Side-chain edits in a minibinder for the Rieske iron-sulfur subunit

The starting design is a helical minibinder of 93 residues that lays its second and third helices against loops and strands of its target, the Rieske iron-sulfur subunit of the cytochrome bc1 complex. All structures and binding effects described here are computed predictions, not laboratory measurements.

Target sequence: MNGPGTTRRTAVLAGAAGLAAAALTACGSDDEENGAEGDGGTENGGAENGGSDGGAEELTSTADVPVGGGTILDEQKLVVTQPTEGEFLAFSSICTHQGCPVSQVTEEGILCTCHGSVFALADGSVVEGPATEPLPAEPITVEGESILRG

Starting design: SEYLLREIRERYERFQRVAEEVEDEEFGARMRRIARRLLHRIENFMELGLTEESIDFQFEYARSKLEEEGQYELIEILEEMAERFRRLYRASQ

The predicted pose of the binder on its target:
């Protein structure tokens, strides 16, 4: 009952067209040139104001995140780390012990000064208690010099 | 006061020396890092906005780890530090 070889498919390509399409729109389909400003055609390029585009919230700049360290974003309740150059990660900044916000990021880890828990820059795992659970990871995307949520 | 903080630092230095001689080198190194972070918080507790209770919790956390490993000399040193911190904290209020 499973269609063995009929499915198809295929790098089908017929419409050749399809293919190329994917690559293209690098700029977001329908980016209207002119009225595009504001037309939901938000792309990287610094037009982050008023972007409500698919959760592409800009969190911070790559320049704001020290290598071997990180930056705490209090409003978003996130900490963004760069354990090695060019590798960016994000975690909840809420300590898993008793809900204190983390307060410092150093090469030793993400520190909660309320009771002394330390979490790893690379994966949010507990380096030192009293916390016993890792910081939840938060997905991010790096585009150019911008670090976006999602 | 400077006197209490100096006494805490002297006990910290003794803690570091004794911890370096612990047979389990990984555990000894871990306790030295815990104590170093604890000293930093003690030296800066007003600037960091830390309460006596939060620092006492850190002392008890370290104590519990030492007790699990039967490191009673290190526990004694840690308790000497904790007693002096409580006096330092009260003097700062």
């Amino acid at each position: 009952m499973n269609g063995p070889g009929t499915t198809r498919r295929t790098a089908v390509l017929a419409g050749a067209a399809g293919l190329a399409a994917a690559a293209l729109t690098a700029c977001g389909s329908d980016d209207e040139e002119n009225g595009a400003e504001g037309d939901g055609g938000t792309e990287n390029g610094g037009a982050e104001n008023g972007g409500s585009d698919g959760g592409a919230e800009e969190l911070t700049s790559t320049a704001d995140v020290p290598v071997g360290g990180g930056t705490i974003l209090d409003e978003q309740k996130l900490v963004v780390t760069q354990p090695t150059e060019g590798e960016f990660l994000a975690f909840s900044s809420i300590c898993t012990h008793q809900g204190c916000p983390v307060s410092q990021v150093t090469e030793e880890g993400i520190l909660c000064t309320c009771h002394g828990s330390v979490f790893a820059l690379a994966d949010g795992s507990v380096v030192e208690g009293p916390a016993t659970e890792p910081l939840p990871a938060e997905p991010i995307t790096v585009e150019g010099e911008s670090i976006l949520r999602g | 006061s400077e006197y209490l903080l100096r006494e805490i630092r002297e006990r910290y230095e003794r803690f570091q020396r004794v911890a370096e001689e612990v047979e389990d080198e990984e555990f000894g190194a871990r306790m030295r890092r815990i104590a170093r972070r604890l000293l930093h918080r003690i030296e800066n507790f007003m600037e960091l906005g830390l309460t006596e209770e939060s620092i006492d919790f850190q002392f008890e956390y370290a104590r519990s780890k030492l007790e699990e490993e039967g490191q009673y000399e290190l526990i004694e040193i840690l308790e000497e530090m904790a007693e002096r911190f409580r006096r330092l904290y009260r003097a700062s209020q």

On the binder's helix 2, Arg30 forms a salt bridge with target Glu128, and Ile34 rests against the same glutamate. Arg36 and Arg37 pair with target Glu108, while Arg41 and the loop residue Leu50 touch target Thr113. From helix 3, Phe57, Gln58 and Tyr61 meet the target loops around His115 and Pro130.

Each step edits the parent sequence, meaning the best design so far, and is compared with it.

1. Would S54L make the binder better? Probably not; it looks far worse. In the parent sequence, Ser54 on helix 3 only grazes target Cys114 and His115. With leucine there, the binder cannot be placed reliably on the target. A branched, nonpolar side chain may be a poor fit so close to this loop.

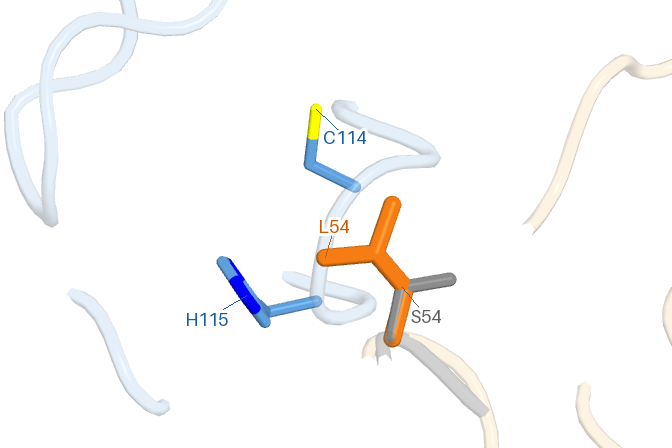
S54L, laid onto the parent's pose near target Cys114 and His115, with the old side chain gray, the new one orange and target residues blue. Throughout, dashed lines are the polar contacts of just the one model drawn; a bond that most other predictions lack is treated as absent in the text.

2. Does the Q58N variant outperform the parent sequence at binding? No, it is predicted to underperform by a wide margin. Gln58 on helix 3 hydrogen-bonds to the backbone of target Thr113 and lies against His115 and Gly116. Asparagine offers the same amide on a shorter stem, yet no dependable pose emerges, suggesting that the exact placement of the polar group matters.

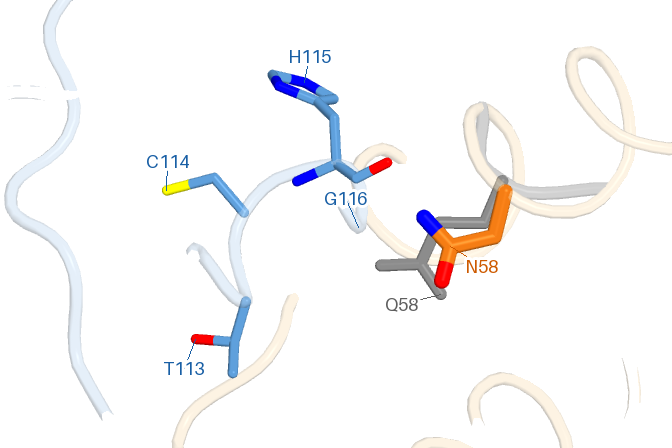
Q58N, laid onto the parent's pose, beside target Thr113 through Gly116.

3. At a best estimate, does Y61L strengthen, weaken or preserve binding? It weakens it greatly, by this prediction. Tyr61 on helix 3 lies across target Glu128, Gly129 and Pro130, hydrogen-bonding to Glu128 and the Gly129 backbone. Leucine has neither the flat ring nor the hydroxyl, which probably explains why the variant finds no convincing position.

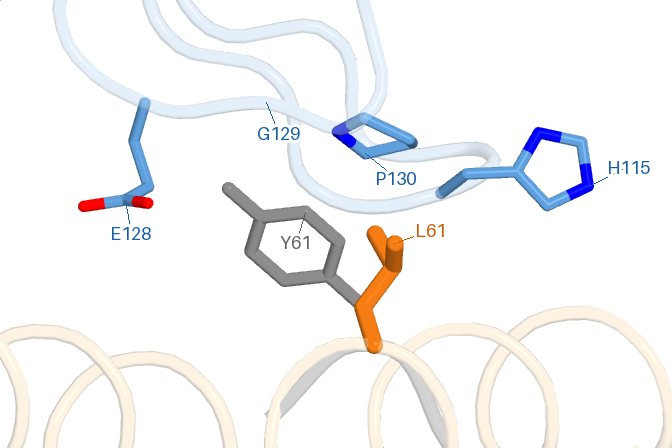
Y61L, laid onto the parent's pose, with target Glu128, Gly129 and Pro130.

4. What does I34G do to affinity for the target? It sharply reduces predicted affinity. Glycine removes the helix 2 side chain that rests on target Glu128, and the binder's placement becomes uncertain. Lost packing is a plausible cause, as is glycine's tendency to loosen a helix.

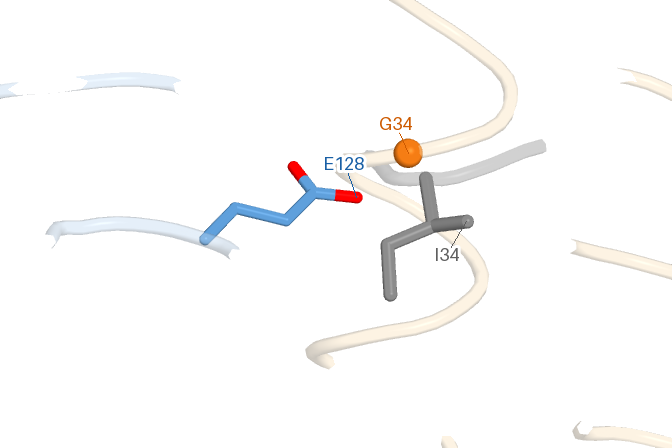
I34G next to target Glu128.

5. Would Q58S make the binder better? Probably, yes; it looks far better. Glutamine's hydrogen bond to the backbone of target Thr113 gives way to one from serine to the backbone of His115. Binder Arg41 also gains a hydrogen bond to the backbone of target Cys114 and contact with His115, perhaps because the smaller side chain leaves it room. This variant becomes the parent sequence.

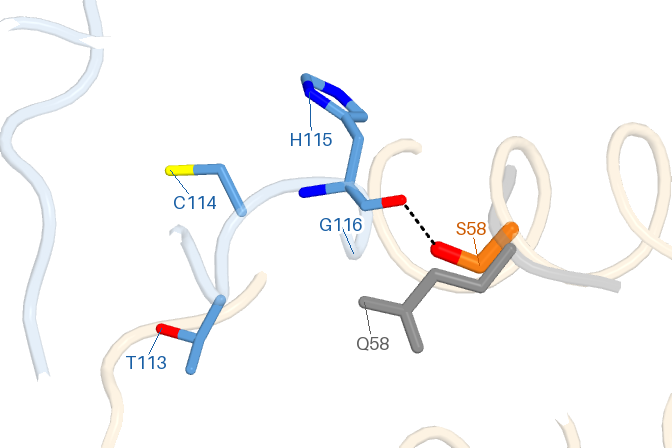
Q58S beside target Thr113, Cys114, His115 and Gly116.

6. Does S54N+F57V+S58Q outperform the parent sequence at binding? Yes, it is predicted to outperform it. On helix 3, Asn54 lies against target Cys114 and hydrogen-bonds to His115. Val57 keeps phenylalanine's contact with target His115 but gives up His97 and Pro130. The restored Gln58 bonds to the target backbone at Thr113 and Cys114, while binder Arg41 loses its own bonds there and its contact with His115. The new polar contacts may outweigh these losses, but no single edit can be credited. All three are carried forward.

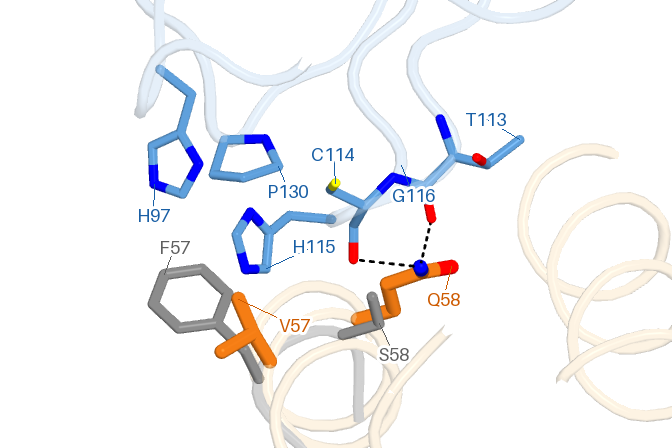
S58Q and F57V with target His97, Thr113 through Gly116, and Pro130.

7. Is I34V+L50I+Y61L expected to strengthen, weaken or preserve binding? It is expected to weaken it severely. In the parent sequence, Ile34 and Tyr61 both meet target Glu128, and Leu50 touches target Thr113; the variant has no trustworthy pose. Y61L is damaging alone in step 3 and could suffice here, so the two milder substitutions cannot be judged.

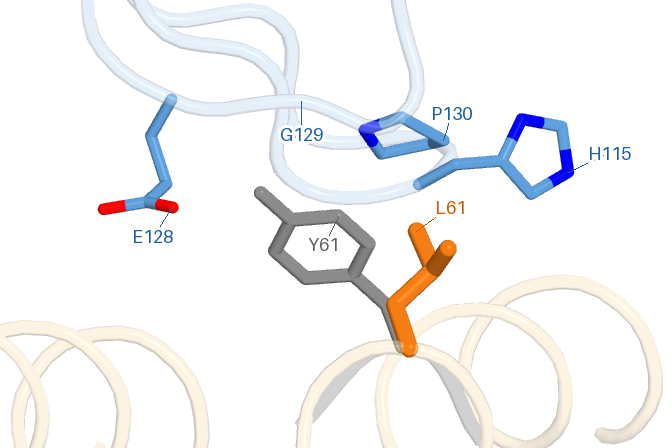
Y61L, laid onto the parent's pose, near target His115 and Glu128 through Pro130.

8. What does I34K do to affinity? It greatly reduces modelled affinity. Lysine might seem a natural partner for target Glu128, which Ile34 touches, but no settled complex appears. Binder Arg30 already supplies a positive charge there, and position 34 seems to need nonpolar packing instead.

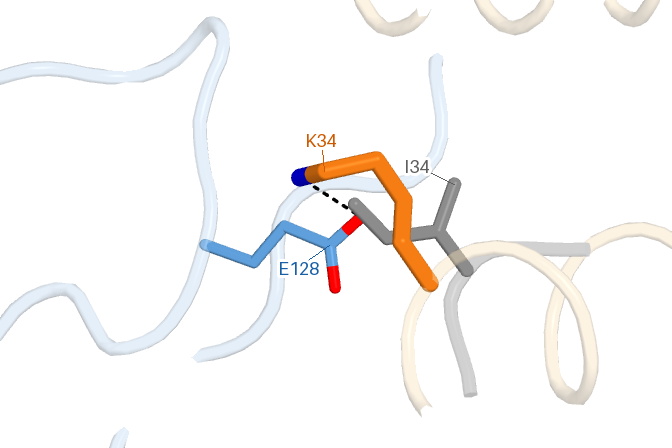
I34K next to target Glu128.

9. Would R30N+I34R+R37V make the binder better? Probably not; it looks much worse. These helix 2 edits remove the arginines that pair with target Glu128 and Glu108 at positions 30 and 37, and put a charge in place of Ile34. Where the binder sits becomes unclear. The new arginine apparently cannot compensate, though the blame cannot be divided among the edits.

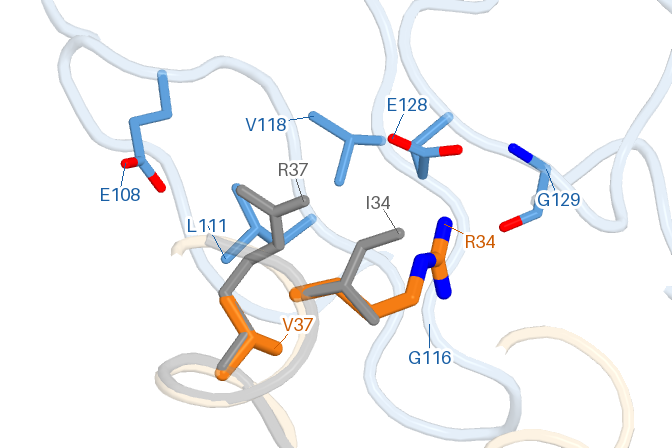
R37V and I34R, laid onto the parent's pose, with target Glu108, Leu111, Val118 and Glu128.

10. Does R37Y outperform the parent sequence at binding? No, its predicted binding falls far short. Arg37 does two jobs: it forms a salt bridge with target Glu108 and leans on the target strand residues Leu111 and Val118. Tyrosine is uncharged and stiffer, so it probably cannot do both, and the variant yields no reliable arrangement.

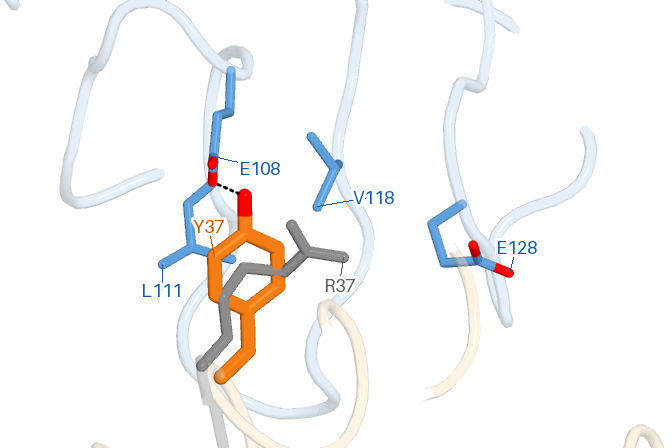
R37Y among target Glu108, Leu111, Val118 and Glu128.

11. At a best estimate, does R37K strengthen, weaken or preserve binding? It weakens it greatly, by this computation. Lysine keeps the salt bridge with target Glu108 but loses the contacts with Leu111 and Val118. A new hydrogen bond from binder Arg41 to the backbone of target Thr113 does not offset this. Charge alone seems insufficient at position 37, where arginine's longer reach and broad, flat end probably provide the packing.

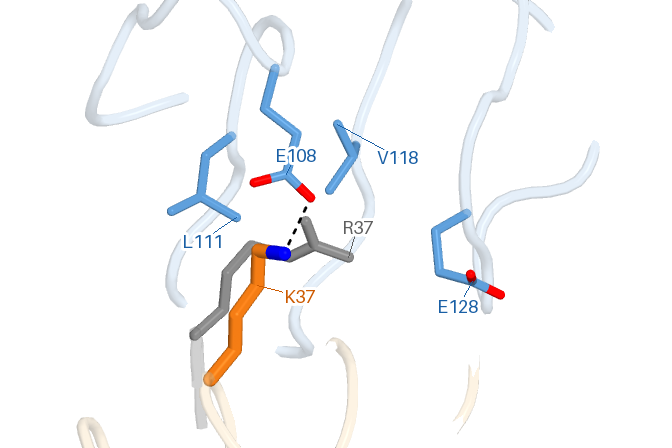
R37K among target Glu108, Leu111, Val118 and Glu128.

12. What does R41M do to affinity for the target? It lowers expected affinity steeply. Arg41 on helix 2 touches target Thr113, whereas methionine makes no consistent contact and the binder sits differently. A polar side chain may suit this spot near the target's loop backbone better than an oily one.

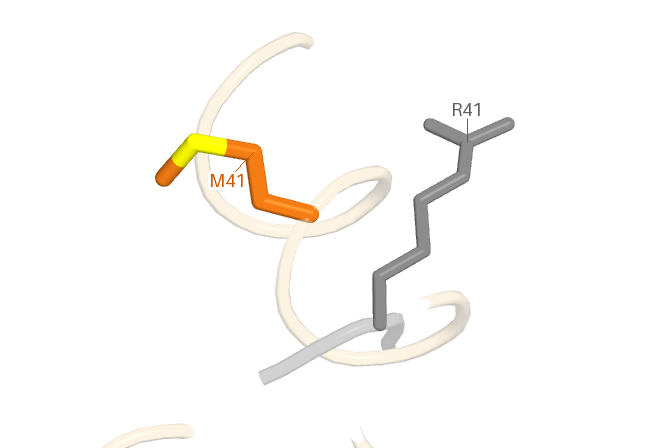
R41M, with the parent binder laid onto the variant's pose.

13. Would R37Y+R41F+Q58L make the binder better? Probably not; it looks far worse. The edits remove Arg37's salt bridge with target Glu108 and Gln58's bonds to the target backbone, and replace the arginine beside target Thr113 with a ring. No credible pose remains. R37Y is harmful even alone, and the added hydrophobic surface does not rescue it.

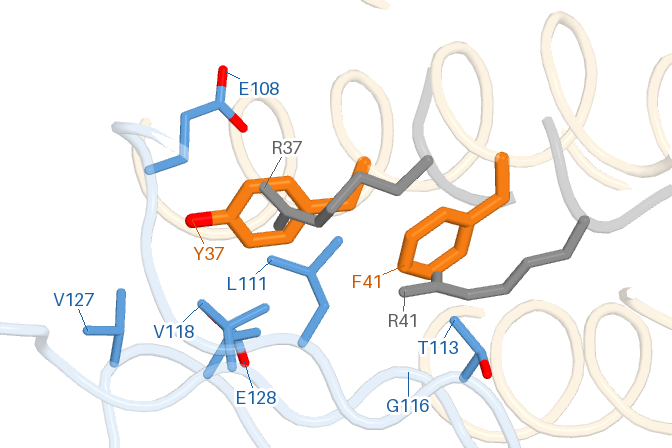
R37Y and R41F with target Glu108, Leu111, Thr113 and Val118.

14. Does R36G outperform the parent sequence at binding? No, it is predicted to underperform, though less drastically than the variants at position 37. Arg36's salt bridge with target Glu108 disappears, and glycine offers no lasting contact in return. That bridge appears to be a useful support, although a more flexible helix 2 could also contribute to the loss.

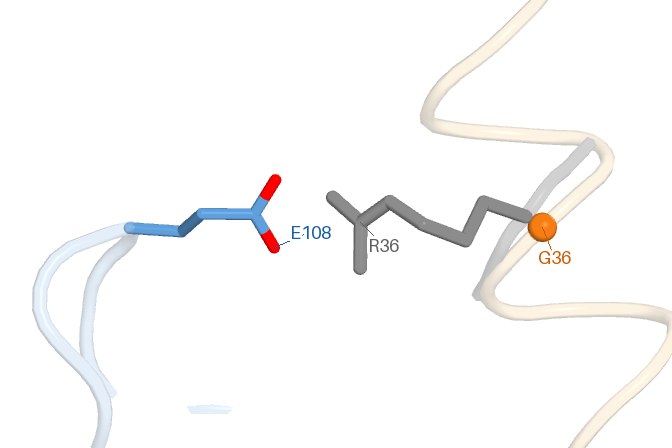
R36G next to target Glu108.

15. Is R41N expected to strengthen, weaken or preserve binding? It strengthens it, by this prediction. Asparagine keeps arginine's contact with target Thr113, and binder Leu48 now touches that threonine too. A compact polar residue may let this end of helix 2 settle more closely against the loop. R41N joins the parent sequence.

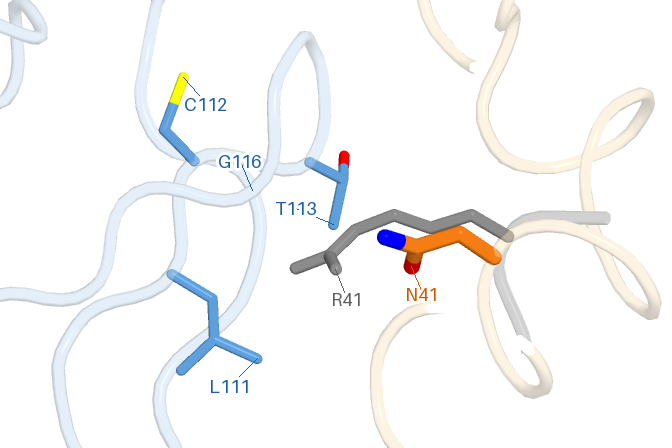
R41N with target Leu111, Cys112, Thr113 and Gly116.

16. What does I34L+L48K+Y61F do to affinity? It cuts predicted affinity heavily. Leu34 still touches target Glu128, and Phe61 still covers Glu128 through Pro130, but tyrosine's hydrogen bonds are gone. Lys48 only brushes target Gln104 and Thr113, and binder Arg30 no longer packs against target Glu128. The missing hydroxyl is a reasonable suspect, but this step does not isolate it.

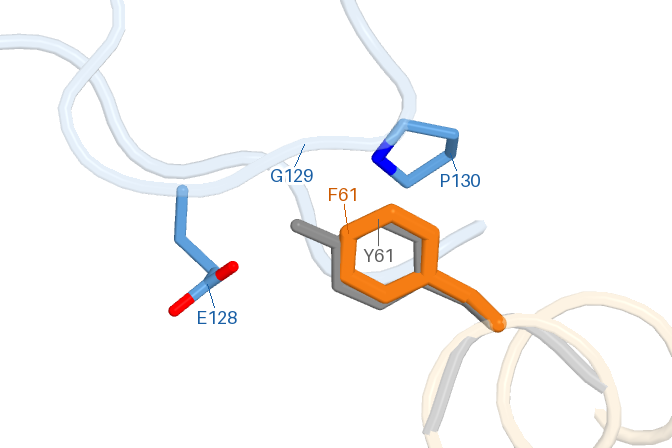
Y61F near target Glu128, Gly129 and Pro130, with the parent binder laid onto the variant's pose.

17. Would N41T+Q58I+Y61H make the binder better? Probably not; it looks much worse. Isoleucine's side chain cannot make Gln58's hydrogen bonds to target Thr113 and Cys114, histidine lacks Tyr61's reach toward target Glu128, and threonine alters another contact with target Thr113. The pose is unresolved, possibly because both target loops lose their partners at once.

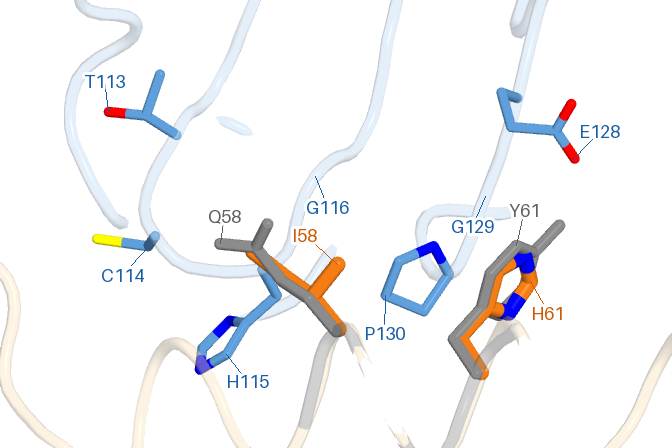
Q58I and Y61H, laid onto the parent's pose, with target Thr113 through Gly116 and Glu128 through Pro130.

18. Does R36Y+N54H+Y61V outperform the parent sequence at binding? No, it is computed to underperform badly. The edits replace Arg36, which pairs with target Glu108, Asn54, which touches target Cys114, and Tyr61, which spans target Glu128 through Pro130. The binder has no well-defined seat. This agrees with earlier losses at positions 36 and 61, but says little about histidine at 54.

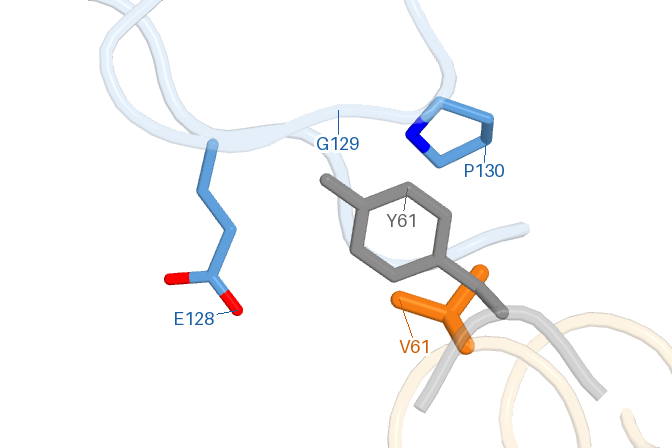
Y61V near target Glu128, Gly129 and Pro130.

The best design in the series is the variant from step 15. It differs from the start by R41N+S54N+F57V and is predicted to bind far better. Its interface is modelled with confidence and also includes a hydrogen bond from binder His40 to target Gln104.

Final design: SEYLLREIRERYERFQRVAEEVEDEEFGARMRRIARRLLHNIENFMELGLTEENIDVQFEYARSKLEEEGQYELIEILEEMAERFRRLYRASQ

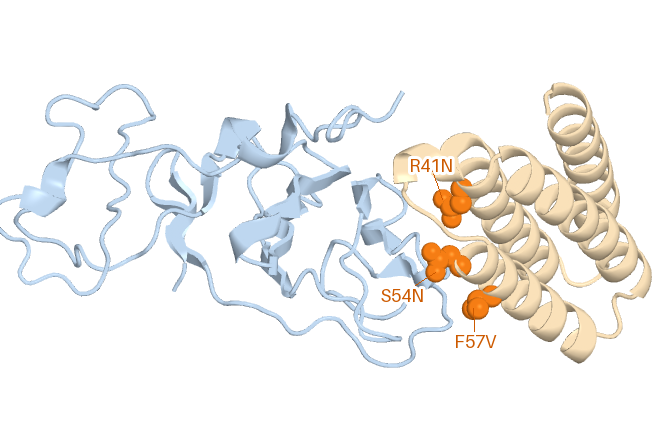
The whole final complex, with the target pale blue, the binder pale orange and the side chains that differ from the start as orange spheres.

For this target, the predictions favor a binder that combines packing with well-placed polar groups. Around target Glu128, they favor tyrosine at binder position 61, with both ring and hydroxyl, and isoleucine at 34. Arg30 adds a salt bridge there, though it is never edited alone. At target Glu108, they favor arginine at 37, which also covers target Leu111 and Val118, supported by arginine at 36.

Along the target stretch from Thr113 to Gly116, the predictions favor asparagine at binder position 41, with Leu48 and Leu50 against the threonine, and a side chain at 58 that can hydrogen-bond to the backbone. Serine is preferred at 58 in the starting background, while glutamine serves well alongside Asn54 and Val57.

The predictions argue against glycine at 34 or 36, lysine at 34, tyrosine at 37, methionine at 41, and leucine at 54 or 61. They also warn against assuming that similar residues are interchangeable, since R37K and Q58N each keep the charge or functional group and still bring a large predicted loss.